Minibinder variants against a RimJ/RimL family N-acetyltransferase

A tyrosine is the only aromatic residue at this site, lying among valines, amides and acidic side chains on a mostly helical surface. The surface belongs to the target, a RimJ/RimL family protein N-acetyltransferase from Flavobacteriaceae, and its partner is a 66-residue minibinder.

Target sequence: MKTFKLLTDRLLLKSVEVSNLSEVHELLSIPEVDQYNALGIPTNKEVTNVYLQEWIDDFEMRKEFVFSIQNIANEEFMGLVSLKIGNPKYSIGSIWYKLHPDFWSKGYATESARRILKFSFEEIGLHRVEAGCAIENIGSVRVLEKIGMIKEGHKRKVLPLKTGWSDNYEFAMLEEDWK

Starting binder sequence: SRELYETRSALYSLFRERAGGLSEEQAEKLAKFIDGFRSFSPEDQAYYGDLIRRDKDAYLAAVLAR

The two are predicted to dock like this:
């Protein structure tokens, strides 16, 4: 399928496409978005294109489902949200998101992530979904709590940030937790 | 097409592992190689696919020497 879409009340989650290169590059180049990202800011669009091509390939192969987050009314690009599939034997996935700072604190991250949980449990049929975030990333911690994920752990010094090694909170939700 | 996907997946993995240690010019060269890989002749795809499976450092050196 060339284009795959998920809907919420306010958002269109659309499988990433080649035409998203400039929007994705801009998003990944924002320092506030990169703050808790070990990968760092891409040096140019060719680097970003490697990430985008991988996401497109992986979507077709059902290894990772990366979506653009768009305003449903005017299709304005707001960010990215993803379900990454682990080893099929274990039926576990993980989620991540990145949102342009202009759209923070308006419930969009929560709305996007909750829709990906629905996709994970109801359409893919996963047993468990995980998410990790730096302990300093209060915004992401709040989002994960709001969508009903349970903090299961605190990993010491696992995230190599520009400011040094950071701790991660580890969250999960089981199929039986999803209503 | 599965073998091609697996080779491209190895290329993406190498990029994630090594691009941070490359100069901007070297990282761009590797990125452009990865982007163009699908369009290589079957012989070139097989050559580089075999090389990356056997020795990632030799593969990287070969790409950067182009």
């Amino acid at each position: 399928m060339k284009t795959f879409k998920l809907l919420t009340d306010r958002l269109l989650l659309k499988s990433v496409e080649v035409s998203n290169l400039s929007e994705v590059h801009e998003l990944l180049s924002i320092p506030e978005v990169d703050q808790y990202n070990a990968l760092g800011i891409p040096t140019n669009k060719e680097v970003t294109n490697v990430y985008l091509q991988e996401w497109i390939d992986d979507f077709e192969m059902r290894k990772e489902f990366v979506f653009s987050i768009q305003n449903i009314a005017n299709e304005e690009f707001m960010g990215l949200v993803s379900l990454k599939i682990g080893n099929p034997k274990y039926s576990i996935g993980s989620i991540w998101y990145k949102l342009h700072p202009d759209f923070w604190s308006k419930g969009y991250a929560t709305e996007s992530a909750r829709r990906i949980l629905k996709f994970s449990f109801e359409e893919i049929g996963l047993h468990r979904v995980e998410a990790g975030c730096a302990i300093e990333n209060i915004g992401s911690v709040r989002v994960l709590e709001k969508i009903g994920m349970i903090k299961e752990g605190h990993k010491r010094k696992v995230l190599p940030l520009k400011t040094g090694w950071s701790d991660n909170y580890e969250f999960a939700m089981l199929e039986e937790d999803w209503k | 097409s599965r073998e091609l996907y697996e080779t491209r997946s190895a290329l993406y993995s190498l990029f994630r592992e090594r691009a941070g240690g490359l100069s901007e010019e070297q990282a761009e060269k590797l990125a452009k190689f990865i982007d163009g890989f699908r369009s290589f002749s079957p012989e070139d795809q097989a050559y580089y696919g075999d090389l990356i499976r056997r020795d990632k450092d030799a593969y990287l050196a070969a790409v950067l020497a182009r």

All structures here are predicted, and the changes in binding are computed from them rather than measured. Each variant makes one mutation in the parent, meaning the best binder so far, and is compared with it.

1. Phe15 to Val, in the binder's first helix, is expected to lower affinity for the target. Neither the starting design nor this variant can be placed reliably on the target, so contacts cannot explain the loss. Valine offers less hydrophobic surface and suits a helix less well, and either could matter. The starting design remains the parent.

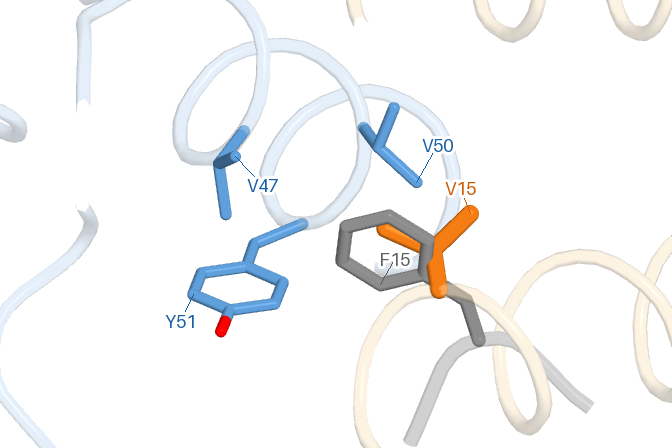
Binder Phe15 to Val, with the old side chain in gray, the new one in orange, and target Val47, Val50 and Tyr51 in blue. Here and below, any dashes link polar atoms that lie close in one sampled model; the discussion ignores those that don't recur across predictions.

2. The Gln26 to Glu variant seems, in the model, to bind about as strongly as the parent. This mutation in the second helix adds a negative charge with little change of shape. The binder's placement is still uncertain, leaving no contacts to interpret, and Gln26 stays.

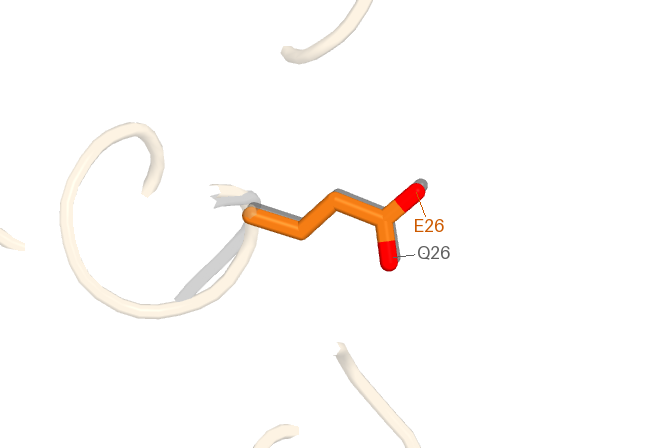
Binder Gln26 to Glu, with no target residue near enough to draw.

3. Consider Tyr12 to Trp, in the first helix: it is predicted to hurt binding. The indole is bulkier than the phenol and lacks its hydroxyl, but without a dependable docked structure for either design, the cause is open. Tyr12 is retained.

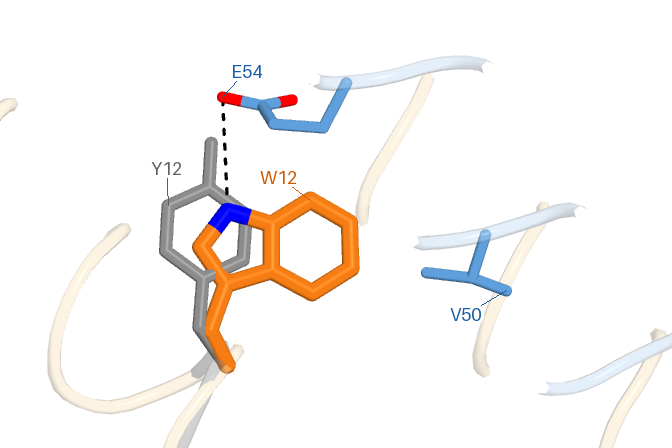
Binder Tyr12 to Trp near target Val50 and Glu54, with the old binder superimposed on the new pose.

4. The Glu28 to Thr mutation, in the second helix, greatly enhances predicted affinity. The binder, previously without a clear placement, now settles where Thr28 hydrogen-bonds to target Asn44 and rests against target Glu46. A glutamate here would plausibly be repelled by that acidic neighbour, whereas threonine is short, neutral and still polar. This variant becomes the parent.

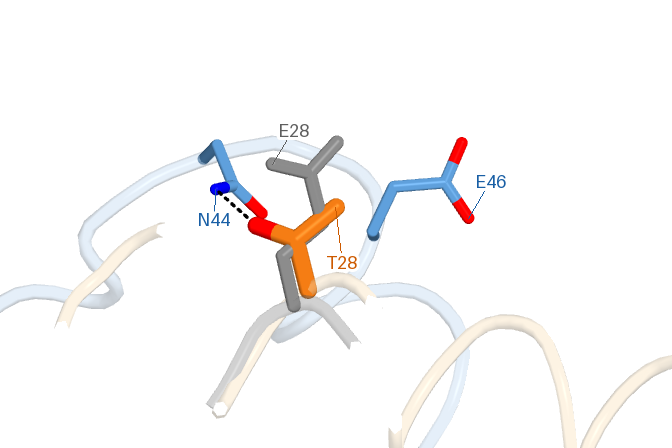
Binder Glu28 to Thr beside target Asn44 and Glu46.

5. For Arg8 to Gly, in the first helix, computed affinity is far lower than the parent's. Arg8 forms a salt bridge with target Asp57, and with glycine the binder no longer has a well-defined position. Losing the charge pair is a likely cause, although glycine may also loosen the helix. Arg8 is kept.

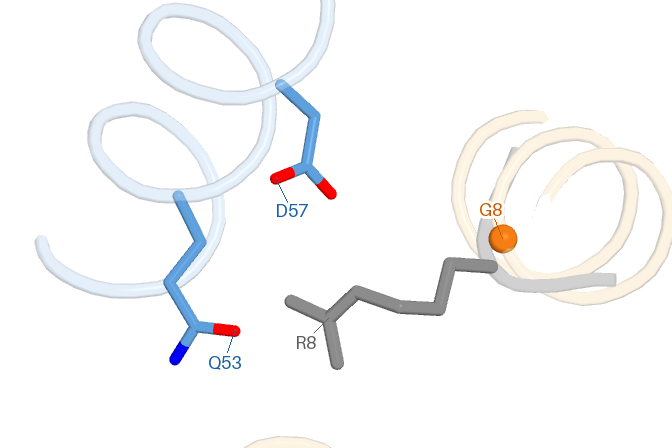
Binder Arg8 to Gly near target Gln53 and Asp57, with the variant superimposed on the parent's pose.

6. What Asp35 to Asn does to modelled binding is improve it greatly. In the parent, this second-helix aspartate hydrogen-bonds to target Asn49. Asparagine keeps that bond, lies against the same residue, and adds hydrogen bonds to target Glu46 and to the backbone of target Glu46 and Val50. Nearby, binder Ala31 now meets target Val47, and binder Ile34 meets target Val50. Replacing a carboxylate with a neutral amide probably lets the helix sit closer to this acidic surface. Asn35 joins Thr28 in the new parent.

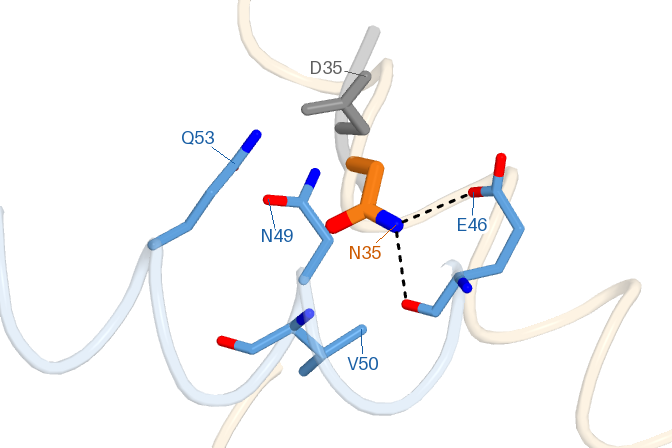
Binder Asp35 to Asn among target Glu46, Asn49, Val50 and Gln53.

7. Tyr5 to Leu, early in the first helix, is expected to leave affinity essentially intact. Tyrosine lies against target Asp57 and Met61 and hydrogen-bonds to target Asp58. Leucine preserves the packing but gives up the hydrogen bond, which suggests that the bond adds little. The parent keeps Tyr5.

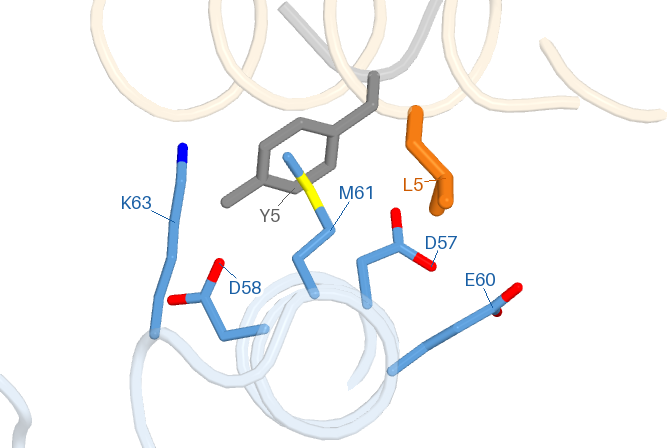
Binder Tyr5 to Leu with target Asp57, Asp58, Glu60, Met61 and Lys63.

8. The Asn35 to Val variant appears to match the parent in predicted binding. Valine trades the amide's hydrogen bonds for packing against target Asn49, Val50 and Gln53, while binder Ala31 and Ile34 lose touch with target Val47 and Val50, respectively. The new packing may compensate. It also seems likely that much of asparagine's advantage over aspartate comes from removing the charge, which valine does too. Asn35 stays.

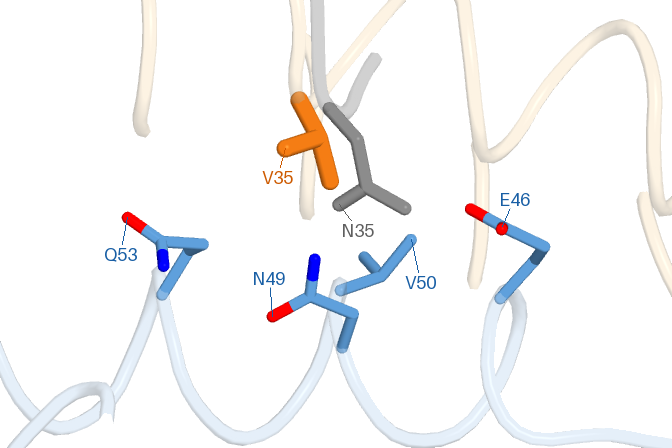
Binder Asn35 to Val among target Glu46, Asn49, Val50 and Gln53.

9. Take Tyr5 to Arg: it makes no real difference to computed binding. Arginine still leans on target Met61 but loses the tyrosine's contacts with target Asp57 and Asp58, forming a salt bridge with neither. Tyrosine, leucine and arginine all reach the methionine, so that contact may be all this position needs. The parent is unchanged.

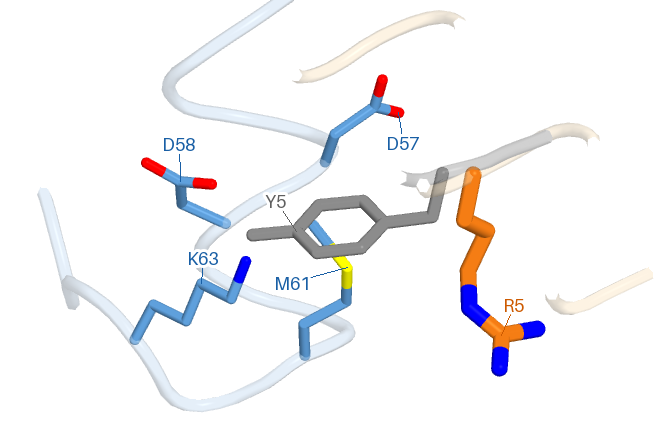
Binder Tyr5 to Arg with target Asp57, Asp58, Met61 and Lys63.

10. The Gly21 to Ala mutation reduces predicted affinity. Neither residue makes a consistent contact with the target, so the interface offers no explanation. The position lies at the end of the first helix, where glycine may allow a backbone turn that is less comfortable for alanine. Gly21 is retained.

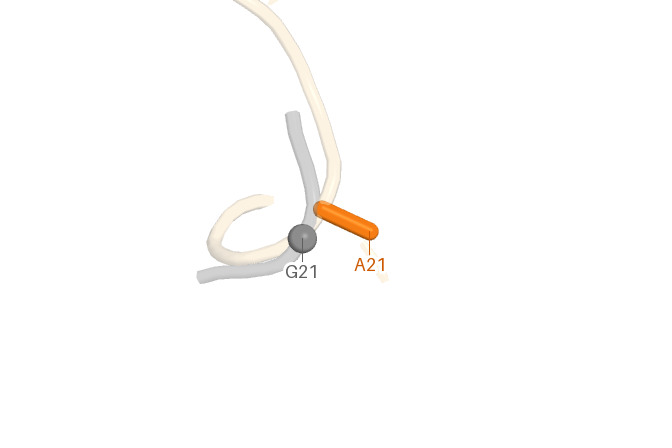
Binder Gly21 to Ala, with no target residue close enough to show.

11. With Asn35 to His, modelled affinity is far below the parent's. The hydrogen bonds to target Glu46, Asn49 and Val50 disappear, and histidine touches only target Gln53. Binder Ala31 and Ile34 also come away from the target valines. Valine at position 35 gives up those same bonds and neighbouring contacts without penalty, so the likelier problem is that the larger ring cannot nestle against target Asn49 and Val50. Asn35 remains.

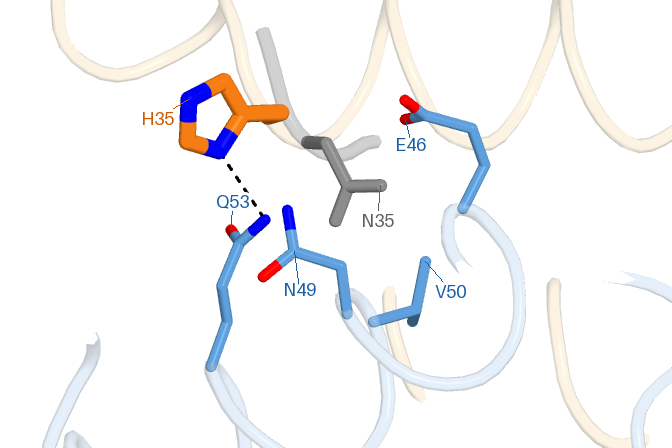
Binder Asn35 to His among target Glu46, Asn49, Val50 and Gln53.

12. The effect of Ala31 to Phe, in the second helix, is to cut predicted binding sharply. The alanine fits against target Glu46 and Val47, whereas the phenylalanine variant cannot be docked with any certainty. The two helices probably approach too closely here to admit a ring. The parent keeps Ala31.

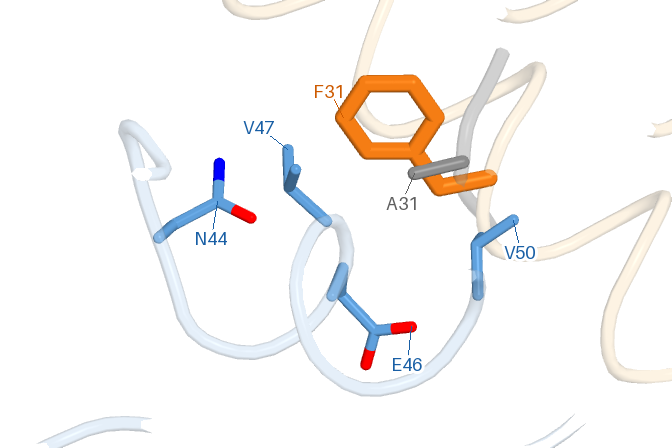
Binder Ala31 to Phe facing target Asn44, Glu46, Val47 and Val50.

13. Phe15 to Asp is expected to lower affinity by a wide margin. In this parent, Phe15 covers the hydrophobic patch of target Val47, Val50 and Tyr51. Aspartate finds no lasting partner, and the binder shifts. Its Tyr5 leaves target Asp57 and its Tyr12 leaves target Gln53 and Glu54, while its Arg8 and Leu11 come against target Glu54 and Val50, respectively. Together with the earlier loss for valine, this suggests that the patch needs a large nonpolar side chain. Phe15 stays.

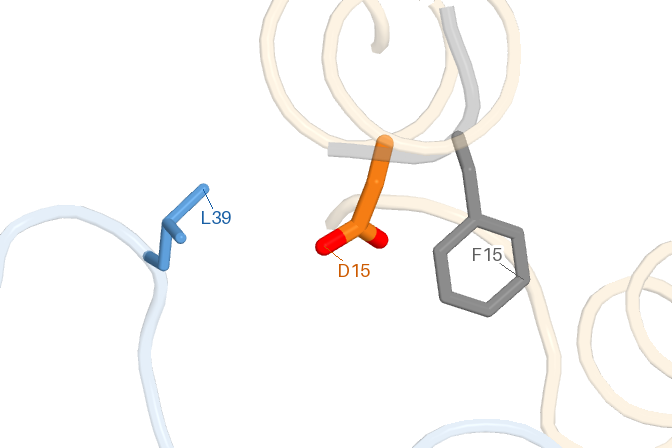
Binder Phe15 to Asp with target Leu39, the old binder superimposed on the new pose.

14. The Arg38 to Lys variant seems, by prediction, to bind about as well as the parent. Either side chain reaches from the second helix to form a salt bridge with target Asp57, so the positive charge apparently matters more than the group carrying it. Binder Ile34 loses its contact with target Val50 at no evident net cost. Arg38 is kept.

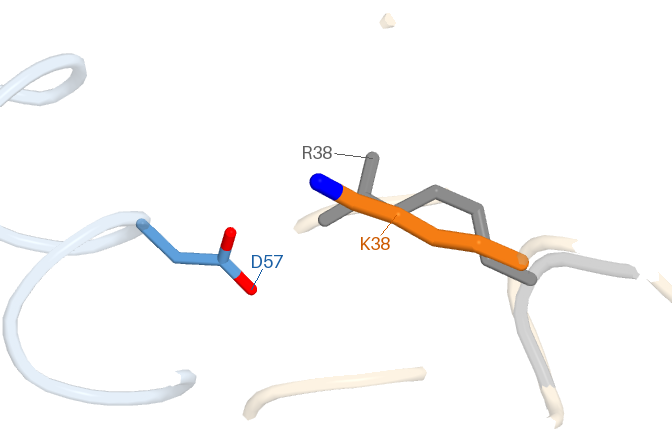
Binder Arg38 to Lys beside target Asp57.

15. Now consider Ala31 to Met: it is predicted to hurt binding badly. The parent's contacts with target Glu46 and Val47 again give way to an uncertain placement. Methionine is flexible yet fares much as phenylalanine does, which points to size as the difficulty. Ala31 remains.

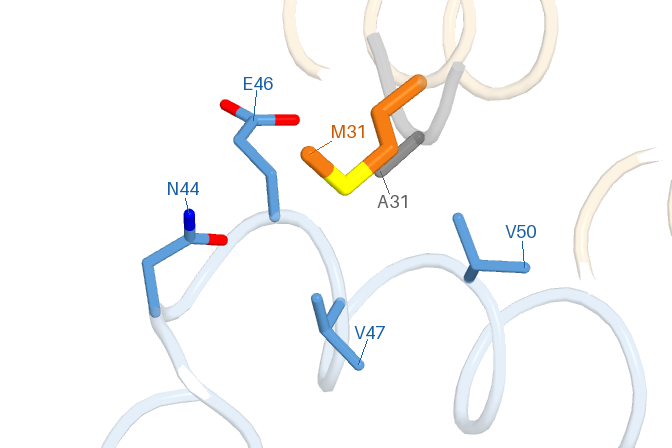
Binder Ala31 to Met facing target Asn44, Glu46, Val47 and Val50.

16. The Ala27 to Gln mutation, in the second helix, enhances computed affinity. Alanine has no persistent contact with the target, while glutamine hydrogen-bonds to Thr43, in the loop preceding the target helix. The longer polar side chain presumably spans a gap at the edge of the interface. This mutation is carried forward.

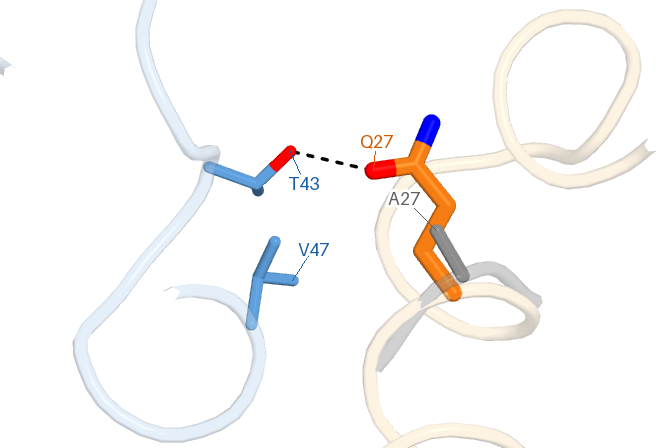
Binder Ala27 to Gln near target Thr43 and Val47.

The best design overall combines Ala27 to Gln, Glu28 to Thr and Asp35 to Asn. It is predicted to bind far better than the start, and its interface is modelled with confidence.

Final binder sequence: SRELYETRSALYSLFRERAGGLSEEQQTKLAKFINGFRSFSPEDQAYYGDLIRRDKDAYLAAVLAR

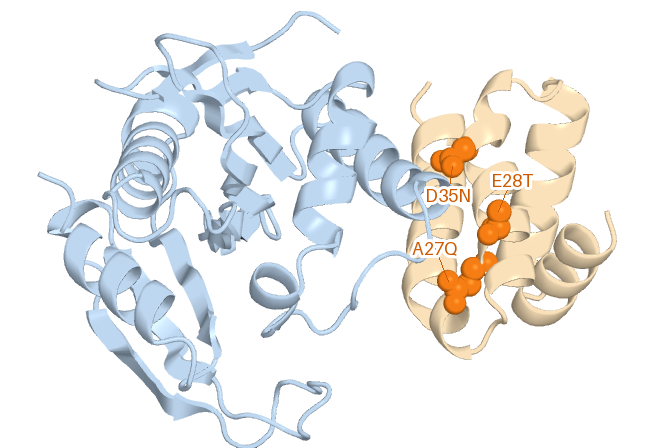
The whole final complex, with the target in pale blue, the binder in pale orange, and the side chains that differ from the start as orange spheres.

Against this target, the predictions favor a hydrophobic centre surrounded by neutral polar and positive side chains. The binder's first helix supplies a large nonpolar residue, Phe15, for target Val47, Val50 and Tyr51. Beside it, binder Tyr12 lies across target Val50, Gln53, Glu54 and Asp57 and hydrogen-bonds to the last. Positive charges meet the acidic stretch: binder Arg8 and either arginine or lysine at 38 pair with target Asp57, while binder Arg16, untested by mutation, pairs with target Glu54. Binder position 5 is more forgiving, accepting tyrosine, leucine or arginine against target Met61.

Along the binder's second helix, the predictions favor glutamine at 27 to reach target Thr43, threonine at 28 for target Asn44, a small alanine at 31 against target Glu46 and Val47, and a compact neutral residue, asparagine or valine, at 35. They disfavor acidic side chains at binder positions 15, 28 and 35, bulk at 31, histidine at 35, valine at 15, tryptophan at 12, glycine at 8 and alanine in place of Gly21.